The target is a CENP-V/GFA domain-containing protein from the fungus Sistotremastrum, and the sequence shown may be just one domain of it.

Target: MSTPAAAEPASQTYKGHCHCGKFAYEFKHPSLDEYKAMTCNCSICSRKAYVHSKFLPVDDITFTSGSREELSKYIWKNGVVHHLFCPVDGCAVGAYVAPQNAMSINLNNVEDIDIAKVDKFMNNGKDS

Its site spans strands, loops and helical residues, mixing nonpolar side chains such as M38, F55, V80 and F121 with polar ones such as K77, Q100 and N123. The binder is a nanobody, numbered sequentially along its chain.

Starting design: EVQLVESGGGLVQAGGSLRLSCVASGIKLSSFYLAWYRQPPGNERDWVATILFHQTFYADSVKGRFTVSRDNAKNTLYLQMNSLEPEDTATYYCWDYDHDIWGQGTLVTVSS

Predicted starting complex, target first:
Amino acid sequence: MSTPAAAEPASQTYKGHCHCGKFAYEFKHPSLDEYKAMTCNCSICSRKAYVHSKFLPVDDITFTSGSREELSKYIWKNGVVHHLFCPVDGCAVGAYVAPQNAMSINLNNVEDIDIAKVDKFMNNGKDS
Amino acid sequence: EVQLVESGGGLVQAGGSLRLSCVASGIKLSSFYLAWYRQPPGNERDWVATILFHQTFYADSVKGRFTVSRDNAKNTLYLQMNSLEPEDTATYYCWDYDHDIWGQGTLVTVSS
């Protein structure tokens, strides 16, 4: 009779890095085997090729090489969203949302996962 | 014309509840980032709550009492406010990130 509650999967530690390695980071996140990551069809998300993690408090993301402050940023519109990328190789690291002091990690940069198998939800950011 | 219109404000006794609505016309509400802000009398506009993709975020002062939600079919953002306190007295505004537009505001007054 009962259906399991829709609880978040247990967290585990993931590691990501840009292609050149200047920026590397670790973060705890619900298991990506069970988490539905977000993609967005809006212009900037499409061009950045984001597969968004859950938005995490910035203090939950630990840089093991470089720092968040050293990433290049593109500020679109009113300053709310900062698109962070490696200045050397252009890899999109994540999207930072300033009022919440939180950011997503671009899961395409995460080690030891099969990104094709990550379940994804397409968020329609483009008006039809 | 593109606009956001807030409604549902009014005078309510402490401990009471109100549900605010923000209806968009001329556009569809952003699926990425929608927020409620409030401006207490004589003070700056403060962030209250955000819906960011499927995640919701709340200012510490309203956490557990307020709930933000949306109804895409009605092109409407909601703020359910429970256990209201006099400190919640403010004009409440909705904001749509993608379109960078604010509503006109709806006044909430919470009396002791």

Every verdict on binding here is a prediction, with structures and outcomes alike computed rather than measured.

## Mutant 1: Y33→V

Binder Y33, in CDR1, rests on target V80 and Q100 and hydrogen-bonds to the latter. Against the starting design, the predicted effect is neutral. Valine only grazes target V81, so the tyrosine's contacts seem dispensable.

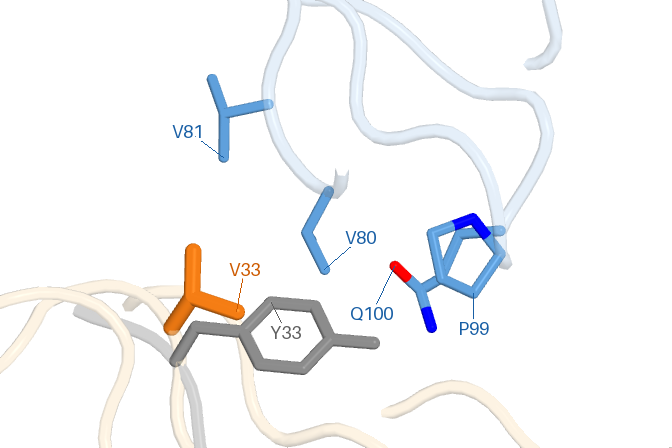
Y33→V near target V80, V81, P99 and Q100, with the old side chain gray, the new one orange and target residues blue. Dashes in these pictures mark polar contacts in a single prediction; some don't hold up in repeat predictions, and the text doesn't count them.

## Mutant 2: L52→D

In CDR2, L52 lies against target F55 and V97. Aspartate has a neutral predicted effect. It hydrogen-bonds to target Q100, perhaps offsetting the lost nonpolar contact.

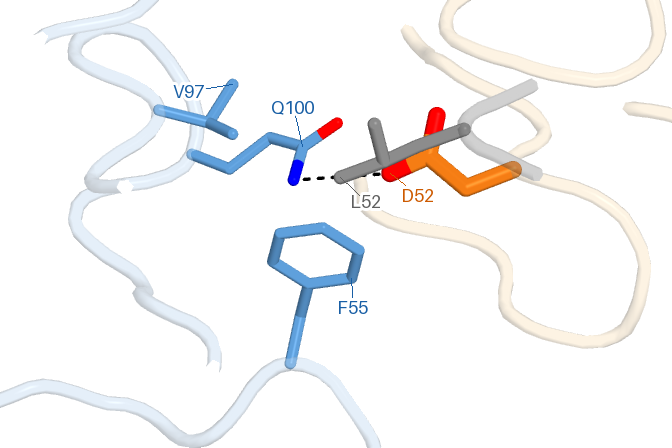
L52→D beside target F55, V97 and Q100.

## Mutant 3: I27→V

Binder I27, in CDR1, makes no lasting contact with the target. The predicted effect is negligible. Valine makes none either, which probably explains the tolerance.

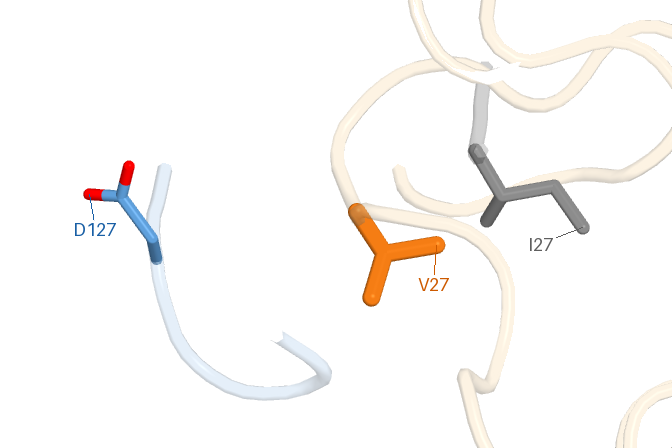
I27→V with target D127.

## Mutant 4: Q55→W

Binder Q55, in CDR2, leans on target K54 and F55 and hydrogen-bonds to the F55 backbone. The predicted effect is strongly negative. Tryptophan touches both residues but loses that bond, a plausible cause.

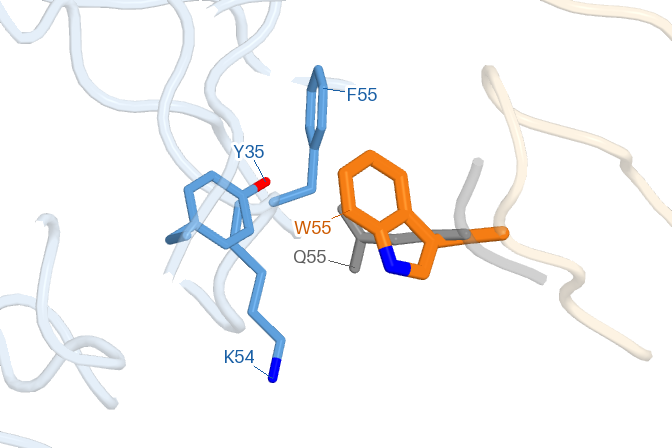
Q55→W near target Y35, K54 and F55.

## Mutant 5: K28→L, Y33→R, L52→V, Q55→G

Binder K28 brushes target D127 and S128, Y33 meets V80 and Q100, L52 meets F55 and V97, and Q55 meets K54 and F55. Together the changes have a large negative predicted effect. No reliable pose emerges, and no single change can be blamed.

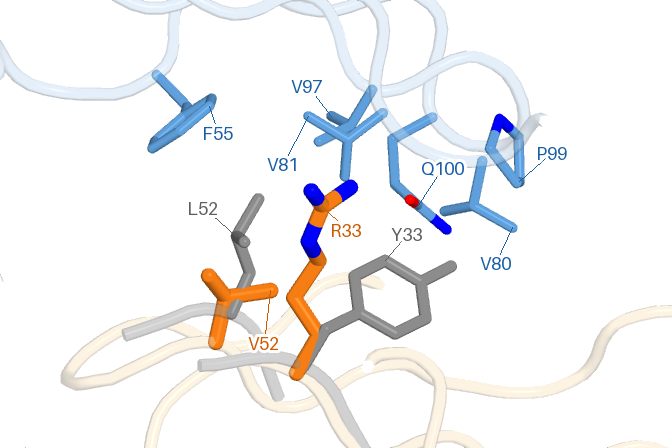
Y33→R and L52→V laid onto the earlier pose, near target F55, V80, V97 and Q100.

## Mutant 6: F32→Y

In CDR1, F32 sits against target F55 and V81. The predicted effect is positive, making this the best design so far. Tyrosine itself only skims target N123, so its own contacts do not explain the gain. Adjustments elsewhere may contribute: binder F57 reaches target A102, and D98 forms a salt bridge with target K77.

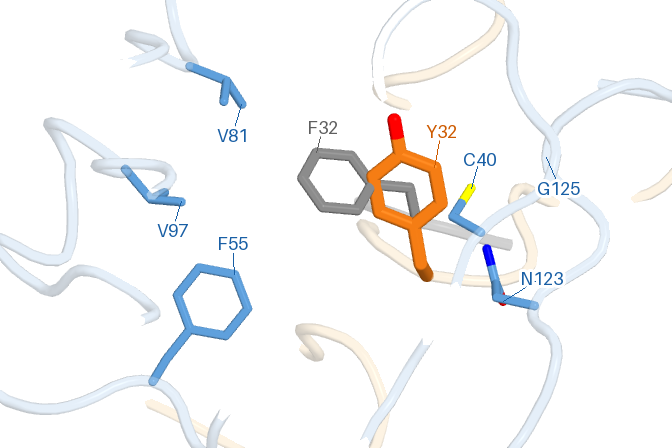
F32→Y among target F55, V81 and N123.

## Mutant 7: S31→D, F53→I, F57→R, D100→Y

Binder S31 hydrogen-bonds to target N123 and the N124 backbone. F53 contacts target M38, H52, F55 and N123, F57 covers Q100 and A102, and D100 touches N78. A strongly negative predicted effect follows. Without a trustworthy pose, the cause stays open.

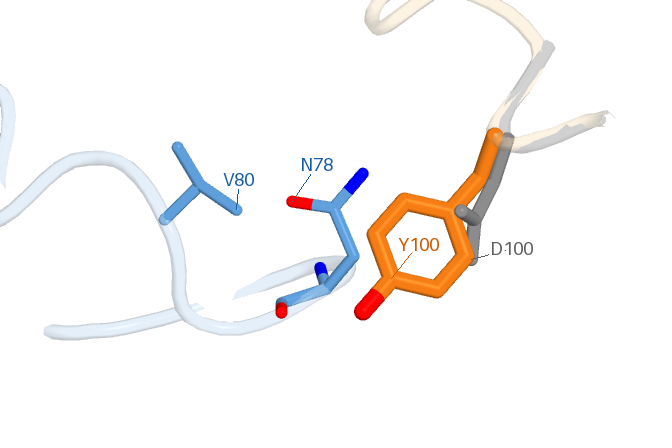
D100→Y laid onto the earlier pose, beside target N78 and V80.

## Mutant 8: T50→V

Binder T50, in CDR2, touches and hydrogen-bonds to target Q100. Here the predicted effect is positive, and V50 joins Y32 in the best design so far. Valine keeps the contact without the bond, while binder S30 gains hydrogen bonds to target N123 and N124. A nonpolar group of threonine's size may suit this spot better than a hydroxyl.

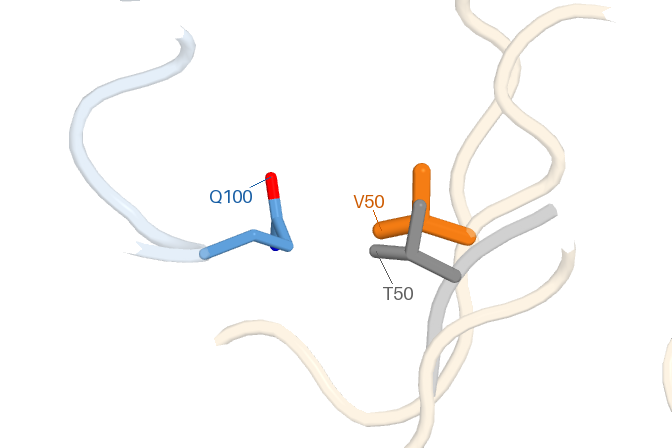
T50→V against target Q100.

## Mutant 9: L52→F

Binder L52 still contacts target F55 and V97. Phenylalanine's predicted effect is sharply negative. The ring keeps both contacts and adds target V81, but binder S30 loses its hydrogen bonds. Since aspartate was tolerated earlier, bulk is the likelier problem than polarity.

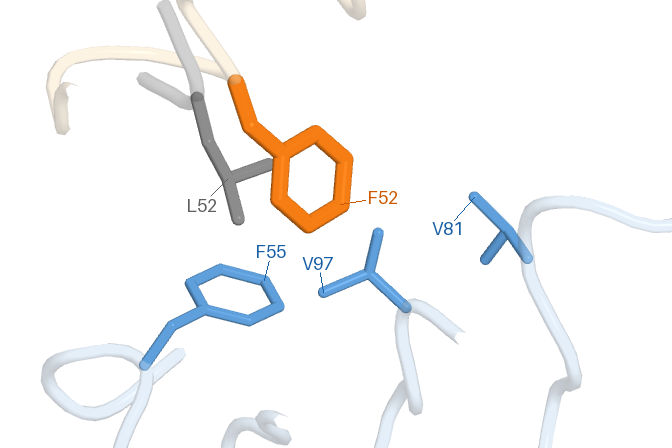
L52→F with target F55, V81 and V97.

## Mutant 10: F57→Q

The ring of F57, in CDR2, covers target Q100 and A102. The change has a large negative predicted effect. Glutamine retains only Q100, suggesting that this patch favors a broad nonpolar face over a flexible amide.

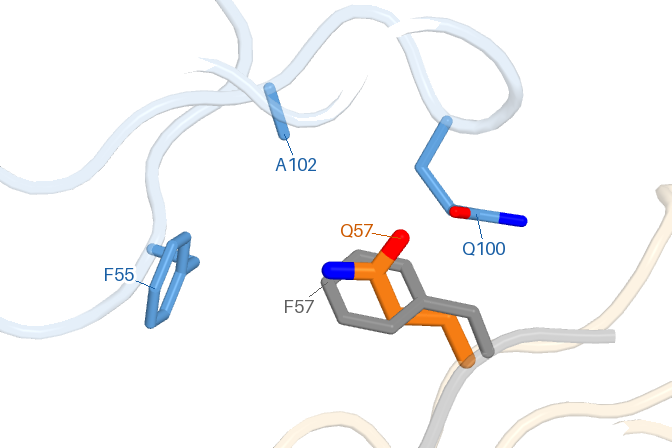
F57→Q near target F55, Q100 and A102.

## Mutant 11: D98→N

In CDR3, the backbone of D98 hydrogen-bonds to target K77. The predicted effect is neutral. Asparagine loses that bond and only brushes target C42, W76 and G125, so neither bond nor charge appears essential.

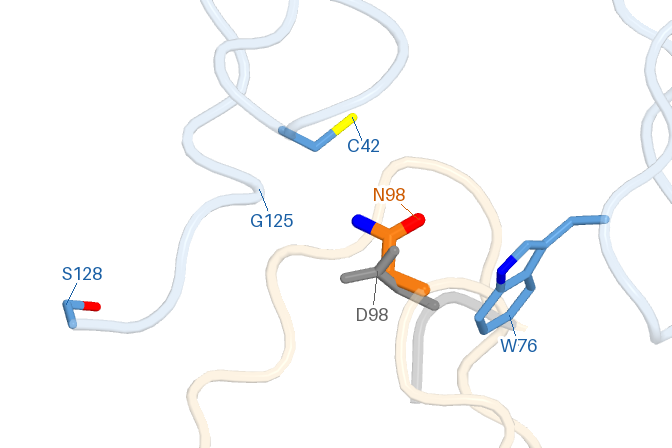
D98→N near target C42, W76 and G125.

## Mutant 12: Y33→M

Binder Y33 now touches target V80, V97 and Q100, hydrogen-bonding to the last. Methionine's predicted effect is negligible. It keeps both valine contacts, again suggesting that an uncharged, nonpolar side chain suffices.

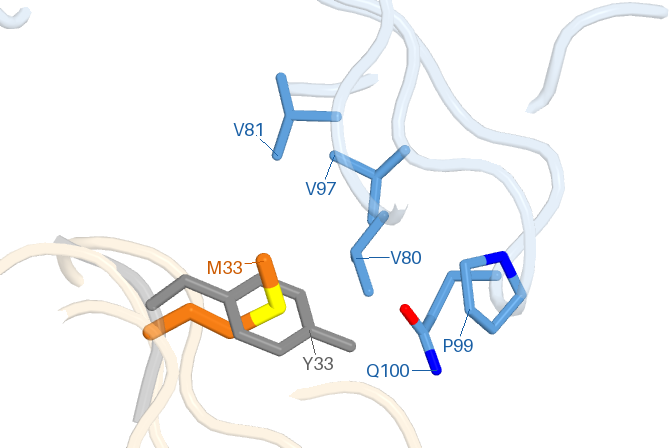
Y33→M beside target V80, V97 and Q100.

## Mutant 13: Q55→Y

Binder Q55 retains its contact with target K54 and F55 and its bond to the F55 backbone. The predicted effect is heavily negative. Tyrosine preserves the packing and hydrogen-bonds to target Y35, but like tryptophan it loses the backbone bond. A slim amide seems to fit better than either ring.

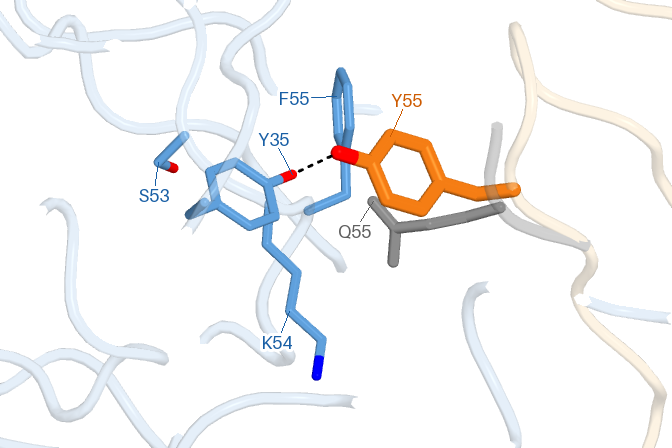
Q55→Y among target Y35, K54 and F55.

## Mutant 14: Y33→R

This change replaces the tyrosine lying on target V80, V97 and Q100. Its predicted effect is strongly negative. The pose shifts, and arginine merely grazes target C40, C42, C45 and N123. As valine and methionine were tolerated, the likely trouble is a long, charged side chain beside the target's valines.

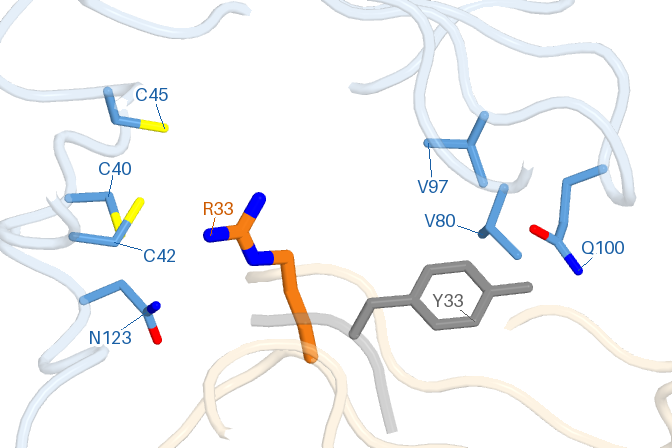
Y33→R with target C40, C42, C45, V80, V97, Q100 and N123.

## Mutant 15: L52→Y, Q55→L, Y97→F, D98→E

Binder L52 meets target F55 and V97, and Q55 meets K54 and F55. In CDR3, Y97 contacts target W76, N78, V80 and V81, while D98 bonds to K77. The combined predicted effect is very negative, and no dependable pose results. Bulk at 52 and loss of the amide at 55 are suspects, though neither is isolated here.

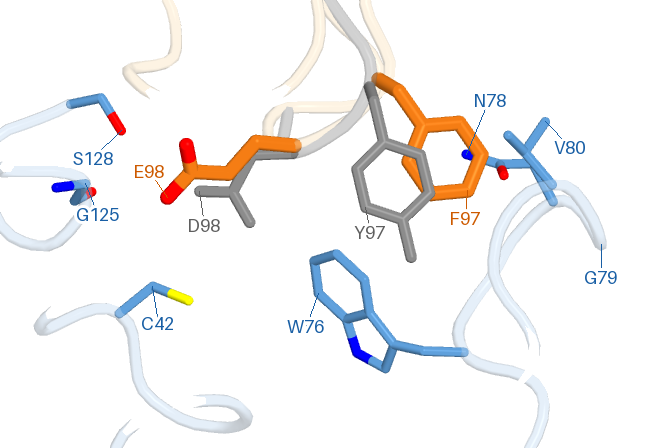
Y97→F and D98→E laid onto the earlier pose, near target W76, N78, V80 and S128.

## Mutant 16: F53→Y

Binder F53, in CDR2, nestles among target M38, C40, H52, F55 and N123. The predicted effect is neutral. The pose shifts, with tyrosine resting on target M38 and F121 and hydrogen-bonding to the K36 backbone, apparently an even trade.

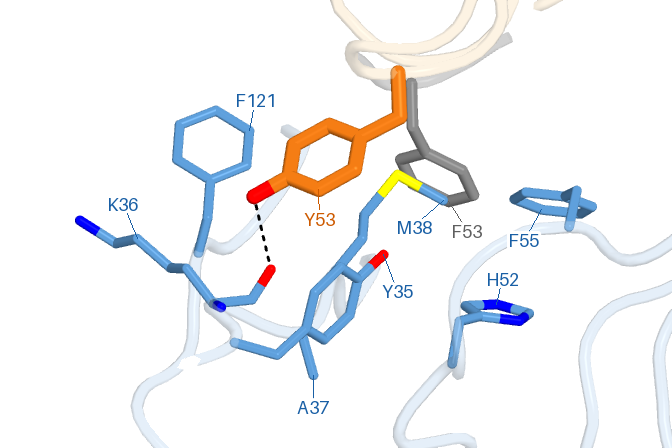
F53→Y near target K36, M38, H52, F55 and F121.

## Mutant 17: K28→L, V50→T, D98→F, H99→N

Binder K28 skims target S128, V50 touches Q100, D98 bonds to K77, and H99 lies on S128 and bonds to its backbone. The set has a large negative predicted effect. L28 has no steady partner, T50 regains its bond to target Q100, F98 keeps the K77 bond, and N99 only brushes K77 and S128. Undoing the favorable T50→V may contribute, but the changes cannot be separated.

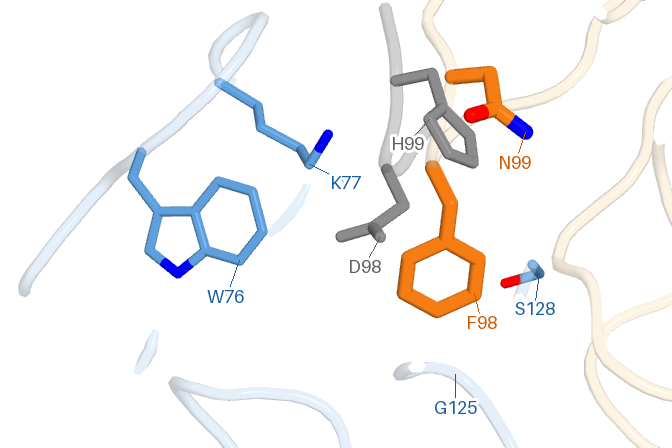
D98→F and H99→N beside target W76, K77, G125 and S128.

## Mutant 18: S31→D, F53→A, F57→L, D98→V

Binder S31 grazes target N123 and S128, F53 contacts the patch around M38, F57 covers Q100 and A102, and D98 bonds to K77. The predicted effect is negative. D31 reaches target F121 and N123 and V98 touches G125, but A53 keeps only M38 and L57 only Q100. Losing both rings may outweigh the new contacts.

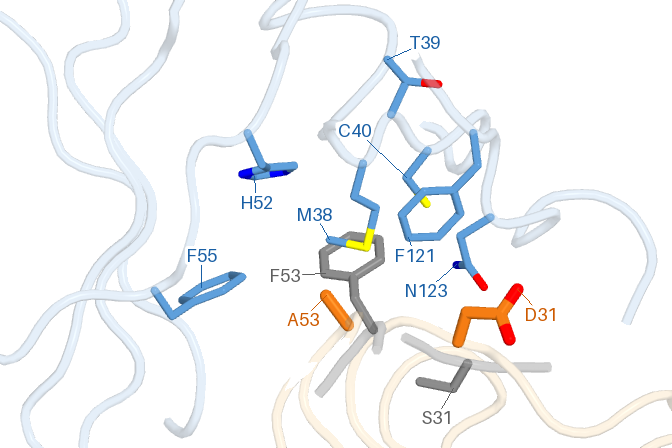
F53→A and S31→D near target M38, C40, H52, F55, F121 and N123.

## Mutant 19: S31→H, F53→W, H54→Q, H99→Y

Binder S31 grazes target N123 and S128, F53 contacts the M38 patch, H54 touches M38 and F121, and H99 packs against and bonds to S128. Together the changes have a positive predicted effect, and all are carried forward.

H31 lies on target F121 and N123, its backbone bonding to N123. W53 rests on target K36, M38 and F121 and bonds to the K36 backbone. Q54 only skims target K36, Y99 stays on S128, and binder Y32 gains M38 and F55. Fuller coverage around target M38 and F121 may explain the gain, though no change earns individual credit.

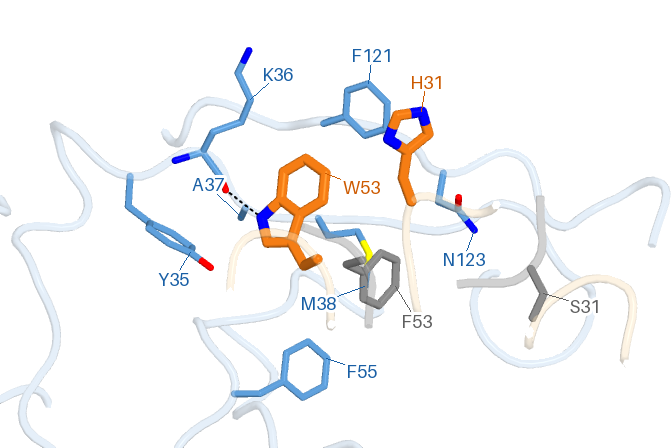
F53→W and S31→H among target K36, M38, F121 and N123.

## What the target wants

Mutant 19 is the best overall, carrying S31→H, F32→Y, T50→V, F53→W, H54→Q and H99→Y. Its modelled interface is confident, and the predicted effect relative to the start is strongly positive.

Final design: EVQLVESGGGLVQAGGSLRLSCVASGIKLSHYYLAWYRQPPGNERDWVAVILWQQTFYADSVKGRFTVSRDNAKNTLYLQMNSLEPEDTATYYCWDYDYDIWGQGTLVTVSS

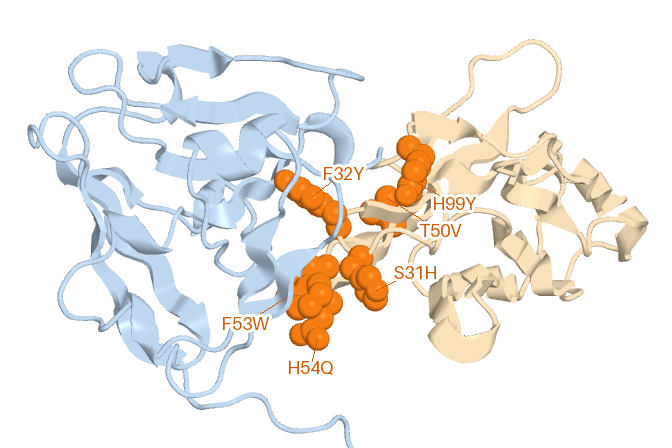
The whole final complex, with the target pale blue, the binder pale orange and side chains that differ from the start as orange spheres.

The predictions favor an interface built around CDR2: glutamine at binder 55 to bond with the target F55 backbone, phenylalanine at 57 over target Q100 and A102, valine at 50 against Q100, and a modest side chain such as leucine at 52.

They also favor tyrosine at binder 32 and an aromatic at 53 near target M38. H31 and W53 together cover target F121, though their support comes only from a combined mutant. In CDR3, W95 and Y97 rest on target N78 and V80, but neither is tested alone. Binder 33 accepts tyrosine, valine or methionine, and 98 accepts asparagine.

The changes to avoid, by these predictions, are arginine at binder 33, a ring at 52 or 55, and glutamine in place of the ring at 57.